# Fitting a minibinder to an aromatic surface on phenol hydroxylase

This site on phenol hydroxylase, from an unclassified Paraburkholderia, poses a mixed chemical problem. Its strands and loops present aromatic and aliphatic side chains alongside histidines and acidic residues. A binder has to cover the greasy surface without stranding polar groups away from water or a hydrogen-bond partner.

The target sequence, which may be one domain of the protein: MDIIAVRNPAWADAEHTGIRCEVHFERFDYFLPFIAMPDDPHEHGRGIYEACLAGDFGDIADFVPGDGE

The starting 78-residue minibinder: MSKEIKEIIEEIKEIAKKLGIKKGDIGNVIITKDDVFILTKDNEMHEIPKEDLKELKDKLEKVLKKYPQGIAQPIYNI

Predicted structure:
Amino acid sequence: MDIIAVRNPAWADAEHTGIRCEVHFERFDYFLPFIAMPDDPHEHGRGIYEACLAGDFGDIADFVPGDGE
Amino acid sequence: MSKEIKEIIEEIKEIAKKLGIKKGDIGNVIITKDDVFILTKDNEMHEIPKEDLKELKDKLEKVLKKYPQGIAQPIYNI
């Protein structure tokens, strides 16, 4: 699925195993919350993870405990 | 993942079986304010019929209160 934009990357846990962000998928007309993981079953998901690590969308914010999600 | 999202994902897996979608092919469940979609690992999008969502209505409403735009949930964190 095609990705138009990604914003607001933040670590999803204290161990830095996943990156929480907001993704504007071309199919939808707005940003959706998303958790990017290095083993996402989709190429676009793995690509989002790598781009976040590369700093393409700014610094990855620290994990905020208690967010639950 | 919230409890409601986990429960929705498990029900969606059962609905996918009824719709003929291979259970191992589900890559993402996308919840929007109006619809729920299954995105297969090969990027085929399947809209779930509204009648199959009836028993999930209360859980979907709770999710949409927290995520008014919806949420795209990869299937491996449940």

All structures and binding changes here are computed rather than measured, reflecting how a prediction rates each variant's interface.

At the start, the binder's I30, T32, F37 and M45 gather around target F28. Binder A72 forms a backbone hydrogen bond with target P33, and binder Y76 lies against the target loop bearing M37, D40 and P41. Each variant is made from, and compared with, the best design so far, called the baseline.

## The target's strands and Y30 loop

Predicted affinity for the target improves after N28M and A72V. Binder N28 only grazes the target, whereas methionine reaches target F25, H42 and H44. Valine at binder position 72 keeps the backbone bond to target P33 and extends the contact with F25 to L32 and F34. Both substitutions plausibly bury more nonpolar surface, though their contributions cannot be separated. Both enter the baseline.

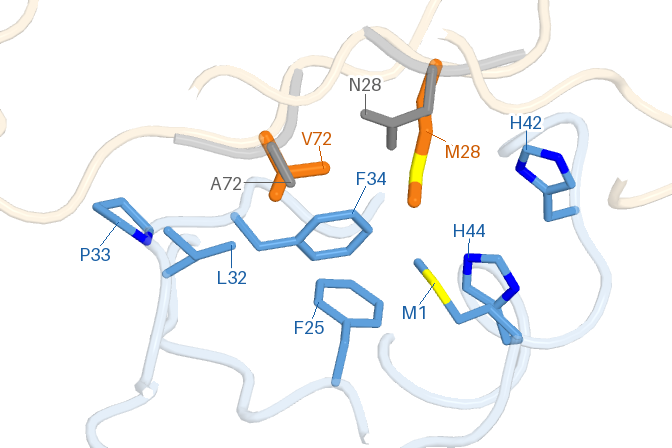
A72V and N28M near target F25, L32, F34, H42 and H44, with old side chains gray, new ones orange and target residues blue. Here and below, any dashes link polar atoms that lie close in one sampled model; the description keeps to bonds found in a majority of the models.

What N43D, Q69N and I75V produce is essentially unaltered predicted binding. Binder residue 43 still hydrogen-bonds to the backbone of target M1, residue 69 still rests against target Y30, and residue 75 remains at the fringe of target P41. A new contact between binder K66 and target G68 brings no evident benefit, and the baseline stays.

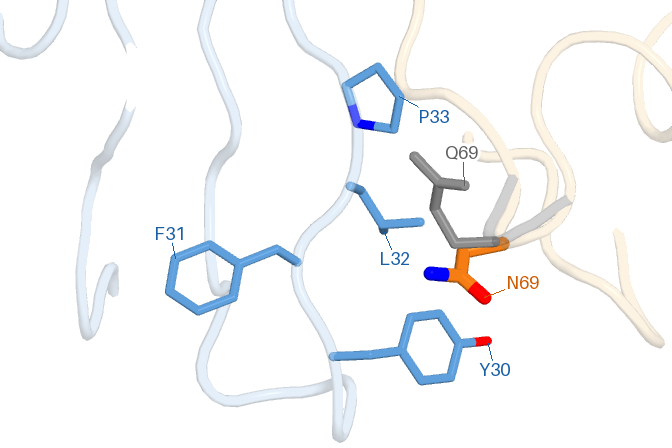
Q69N beside target Y30, F31, L32 and P33.

Judged against the baseline, N43D and Q69N alone confer no appreciable change in predicted binding. The shorter amide at binder position 69 again meets target Y30, while binder D43 now only skims target M1, H42 and H44. Leaving out I75V thus makes little difference, and the pair is not adopted here.

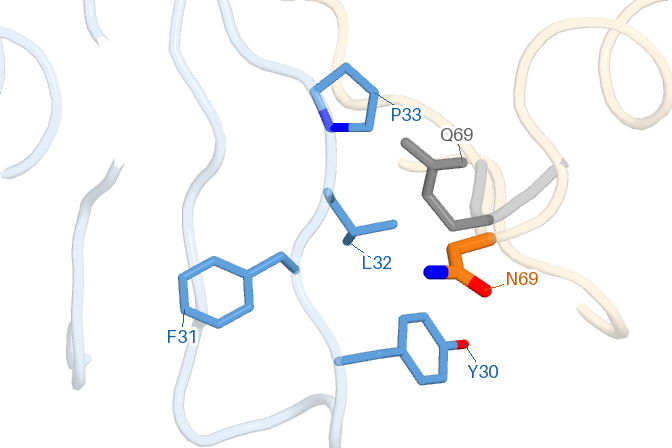
Q69N with the target segment from Y30 to P33.

Relative to the baseline, D35G, N43D and Q69N make the modelled interaction much stronger. The preceding variant singles out D35G as the difference, at least in this combination, yet neither residue at binder position 35 holds a steady target contact. The gains appear elsewhere: binder T32 meets target Y30 and L32 and hydrogen-bonds to Y30, while binder N69 bonds to the backbone of target F31. Binder I71 loosens from target P33. Glycine may let the binder's second strand adjust so that nearby residues fit better. All three substitutions join the baseline.

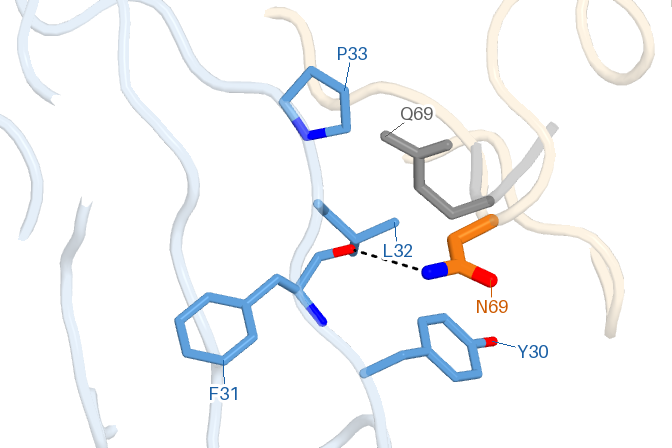
Q69N alongside target Y30, F31, L32 and P33.

## The aromatic patch and its polar borders

According to the prediction, the variant with F37Y and I75V binds about as well as the baseline. Tyrosine at binder position 37 lies against target R27 and F28 just as phenylalanine does, and binder residue 75 still hardly reaches target P41. The added hydroxyl finds no evident partner, and neither substitution is kept.

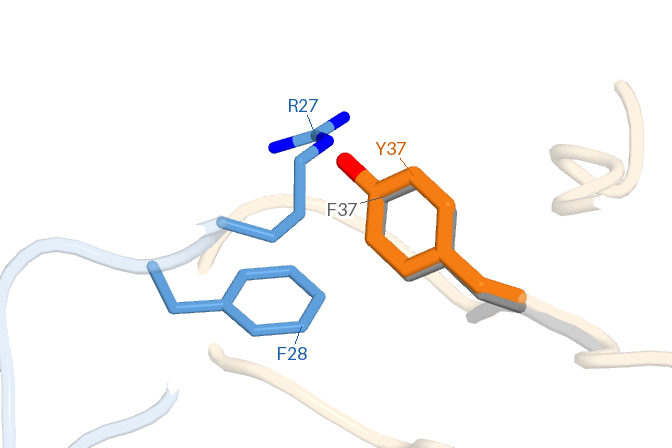
F37Y beside target R27 and F28.

Predicted affinity falls sharply after V72W and Y76L. The binder's tryptophan keeps the backbone bond and spreads onto target M1, F25 and F28, but the leucine retains only target M37, giving up D39, D40 and P41. Binder L39 and D43 also lose hold of target M1. The bulky indole may displace its neighbors, the smaller leucine may leave the loop uncovered, or both. The baseline stands.

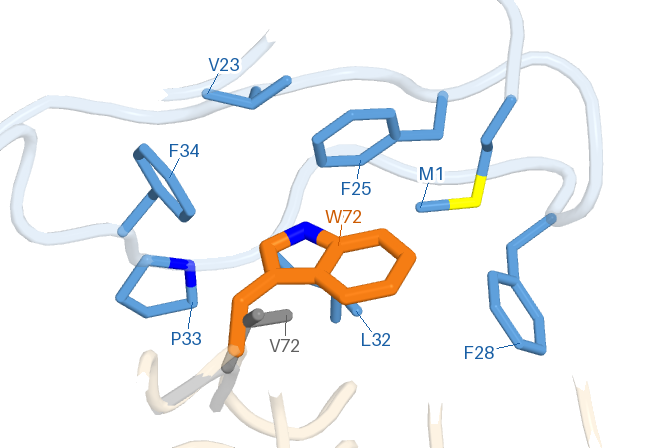
V72W among target M1, F25, F28, L32 and F34.

What L39K and I71L produce is far weaker predicted binding. Lysine at binder position 39 trades contact with target M1 for a salt bridge to target D2, and binder L71 settles against target P33. Meanwhile, binder T40, K41 and D43 lose their respective contacts with target H42, P41 and M1. A charge may be ill suited to the leucine's place, though the pairing leaves this uncertain. Neither substitution is retained.

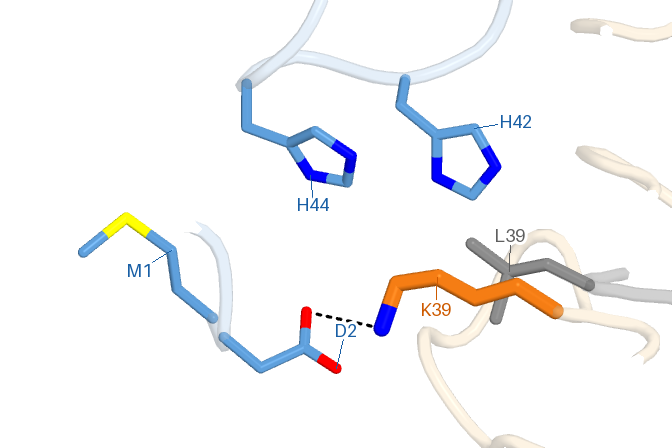
L39K near target M1, D2, H42 and H44.

Judged against the baseline, D34A and N69D confer greatly diminished predicted binding. Alanine cannot make binder D34's hydrogen bond to target Y30, and binder T32 loses its bond to that tyrosine too. At binder position 69, aspartate lacks asparagine's amide donor, which may explain the lost bond to the backbone of target F31. The polar network around this loop appears to unravel, and the variant is set aside.

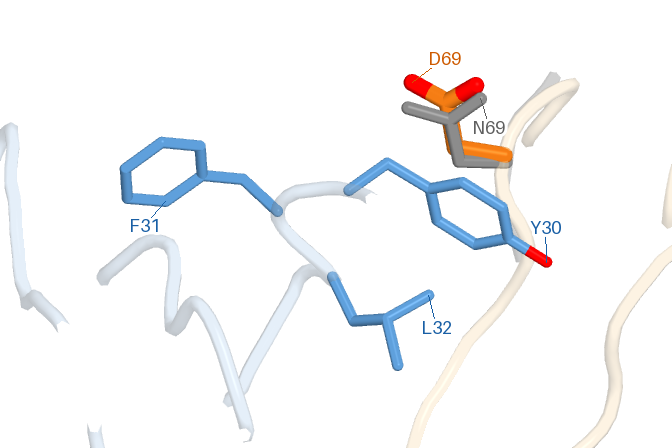
N69D beside target Y30, F31 and L32.

Relative to the baseline, F37Y and K41P make the computed interaction weaker. Binder Y37 touches target F28 but not R27. The binder's new proline gives up the lysine's contact with target P41 and only brushes target H42. Since F37Y was tolerated earlier, proline's constraint on the loop is the likelier cause, although it is not tested alone. The baseline is unchanged.

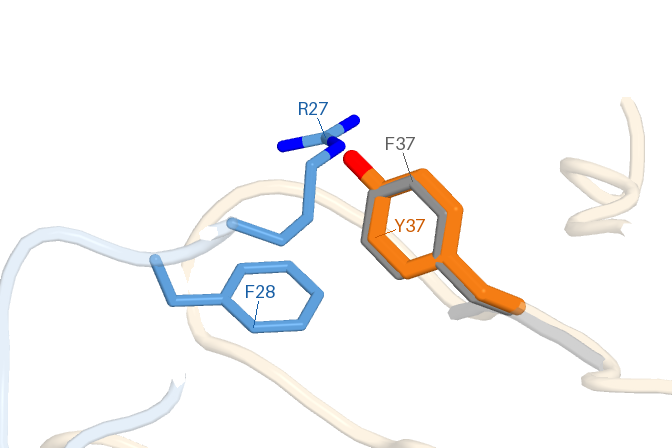
F37Y with target R27 and F28.

## The target loop from M37 to H42

According to the prediction, the variant with T40K and Y76F binds much as the baseline does. Phenylalanine at binder position 76 still covers target M37, D40 and P41, suggesting that the ring matters more than the hydroxyl. Binder residue 40 loses its backbone hydrogen bond to target H42, and binder D43 its bond to target M1, at no apparent net cost. Neither substitution is carried forward.

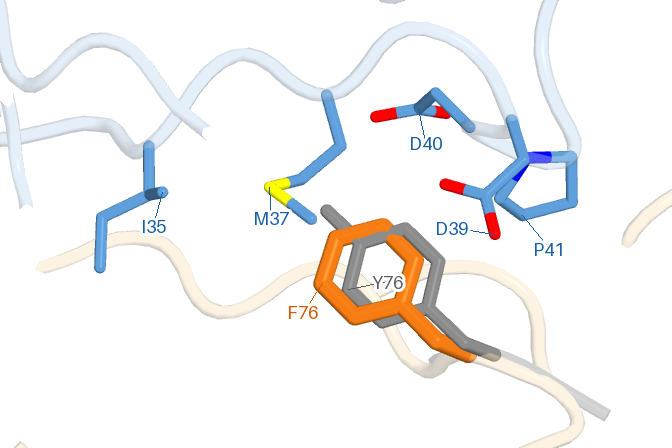
Y76F near target M37, D39, D40 and P41.

Expected affinity drops steeply after T32M and P74Y. In the baseline, binder T32 nestles among target F28, Y30 and L32, and binder P74 meets target F34 and D40. Both replacements are larger, and methionine lacks threonine's hydroxyl. However, the variant cannot be placed reliably on the target, so there are no new contacts to explain the result. It is discarded.

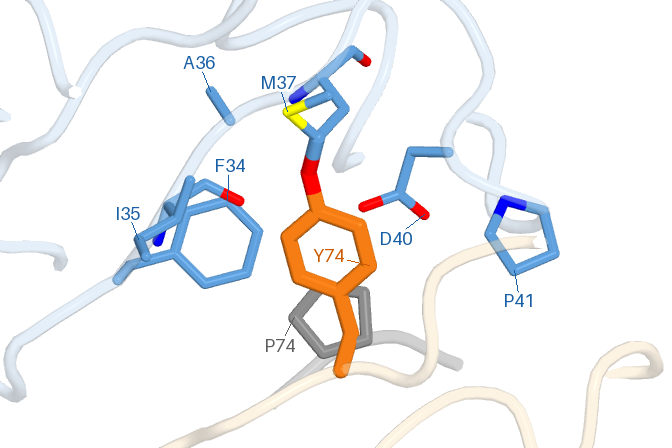
P74Y with target F34, M37, D40 and P41.

What P74Y and Y76K produce is much weaker modelled binding. Binder Y74 leaves target F34 for M37, D40 and P41 and hydrogen-bonds to target D39, while binder K76 scarcely reaches that aspartate. A tyrosine thus still covers the loop, but apparently cannot do the work of the original proline and tyrosine together. The baseline stays.

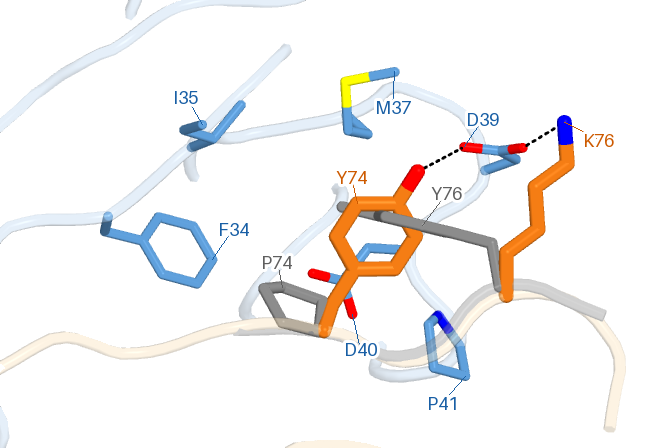
P74Y and Y76K near target F34, M37, D39, D40 and P41.

Judged against the baseline, G27N and Y76K confer far poorer predicted binding. Binder N27 gains a hydrogen bond to target H42, and binder K76 forms a salt bridge with target D39 while touching P41. Yet the tyrosine's contacts with target M37 and D40 vanish, and binder L39, T40 and K41 lose their grip around target P41 and H42. New polar pairs, which must compete with water, seem poor compensation for lost packing. Both substitutions are dropped.

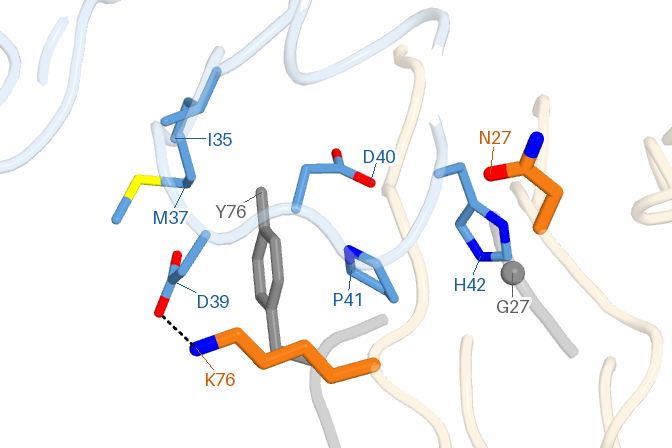
Y76K and G27N around target M37, D39, D40, P41 and H42.

## The target's histidines and the surrounding rim

Relative to the baseline, K33R, L39F and I71V make the predicted interaction neither clearly stronger nor weaker. Binder R33 keeps contact with target Y30, binder F39 adds target H44 to M1 and H42, and binder V71 remains peripheral. Binder M28 sits more snugly against the target, while binder D43 and N69 lose their bonds to the target backbone. These changes may offset each other, and the baseline is retained.

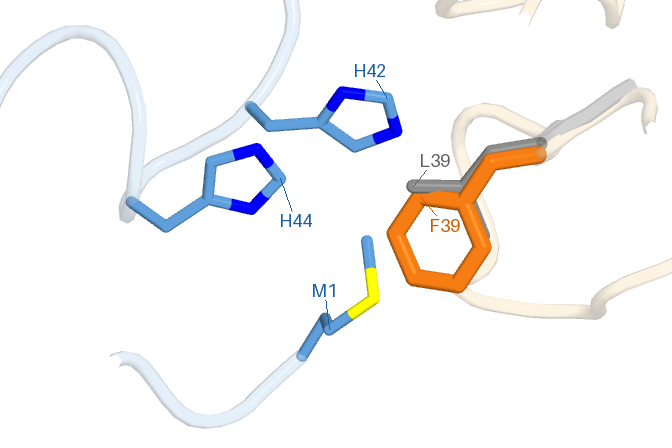
L39F beside target M1, H42 and H44.

According to the prediction, the variant with S2E, G27Y and F37I binds far worse than the baseline. No dependable bound arrangement emerges, so contacts cannot identify the cause. Glutamate could repel target E69, tyrosine could crowd target P41 and H42, or isoleucine could fit less well than a ring against target R27 and F28. None is kept.

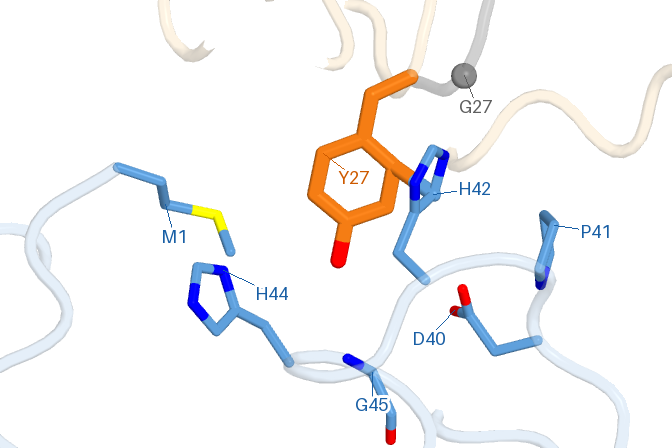
G27Y near target M1, D40, P41, H42 and H44.

Computed affinity is greatly reduced after S2K and D34I. Binder K2 makes closer contact with target E69, but isoleucine cannot replace binder D34's hydrogen bond to target Y30. Binder T32 also lets go of that tyrosine, and binder N69 loses its bond to target F31. The resemblance to the D34A variant suggests that the aspartate helps organize this region, though neither variant isolates it. The baseline holds.

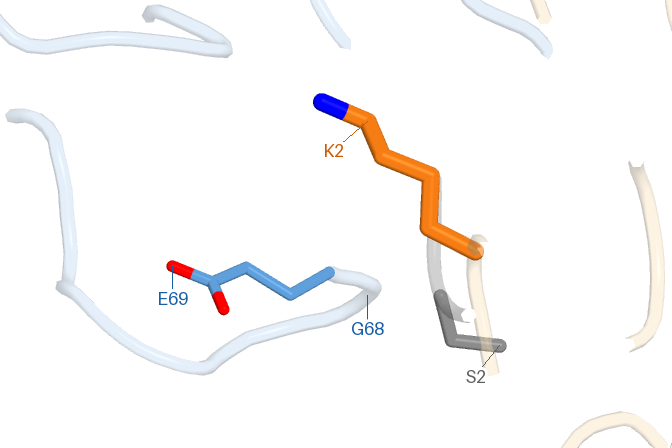
S2K beside target G68 and E69.

What D43R and P74H produce is weaker predicted binding. Binder R43 bonds to target M1 through its backbone and forms a salt bridge with target D2, but binder H74 keeps only target D40, losing F34. Binder T32's bond to target Y30 and binder L39's packing also disappear. These losses seem to outweigh the gains, which include binder M28 reaching target F34. The variant is not adopted.

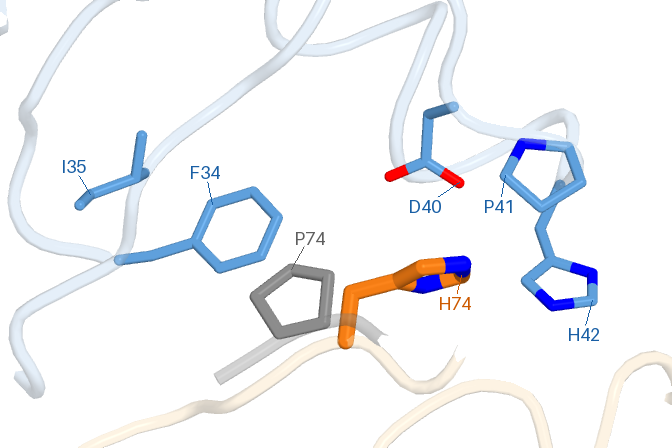
P74H near target F34, I35, D40, P41 and H42.

Judged against the baseline, M28R, T32D and N69K confer severely diminished predicted binding. Binder R28 engages target F34, H42 and H44 more closely than methionine does and forms a salt bridge with target D40. However, binder D32 loses target L32 despite still bonding to Y30, and binder K69 leaves target Y30 and F31 to sit near the like-charged target R7. Binder D34 and P74 also lose target Y30 and F34, respectively. Repulsion and the cost of burying charges may both contribute, and the baseline remains.

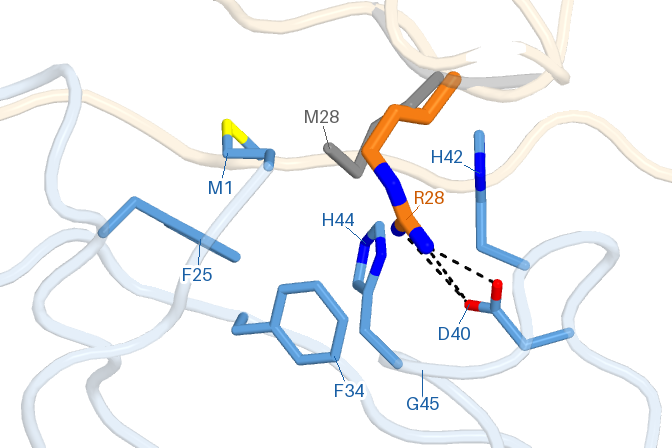
M28R among target F25, F34, D40, H42 and H44.

## The surface around target F28

Relative to the baseline, F37Y and I78Q make the predicted interaction stronger. Binder Y37 keeps target F28 and loses R27, while neither residue at binder position 78 has a lasting target contact. The contacts do not explain the gain. F37Y brought no improvement in its other pairings, which points tentatively to the more polar chain end or to the combination. Both substitutions are carried forward.

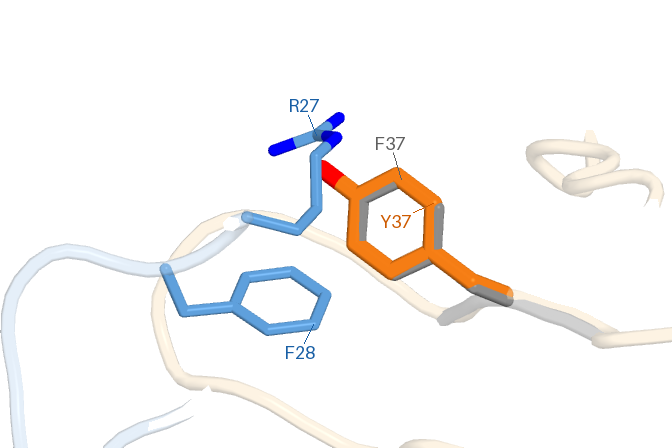
F37Y next to target R27 and F28.

## The interface as a whole

The best design carries N28M, D35G, F37Y, N43D, Q69N, A72V and I78Q. It is predicted to bind far better than the starting design, and its interface is modelled with confidence.

Its sequence: MSKEIKEIIEEIKEIAKKLGIKKGDIGMVIITKDGVYILTKDDEMHEIPKEDLKELKDKLEKVLKKYPNGIVQPIYNQ

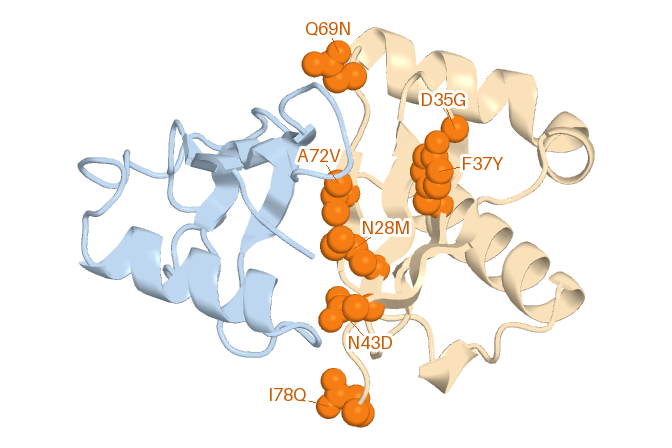
The whole final complex, with the target pale blue, the binder pale orange and side chains that differ from the start shown as orange spheres.

The predictions favor moderately sized nonpolar side chains over the target's aromatic surface. Binder V72 covers target F25, L32 and F34 while pairing with the backbone of P33, and binder I30, Y37 and M45 surround target F28. Along the target's M37 to H42 loop, they favor proline at binder position 74, an aromatic ring at 76, and leucine or phenylalanine at 39.

Around target Y30, they favor small polar partners, namely binder T32, D34 and N69, supported by glycine at 35. Every variant that replaces binder T32, D34 or P74 is predicted to bind worse, although each carries other substitutions too.

With the same caution, the predictions argue against enlarging binder G27, placing a very bulky residue at 72, or putting positive charges at 28, 39, 69 or 76. No variant that gains a salt bridge improves predicted binding, so the expected priority is to keep the nonpolar surface covered and the hydrogen bonds to target Y30 intact.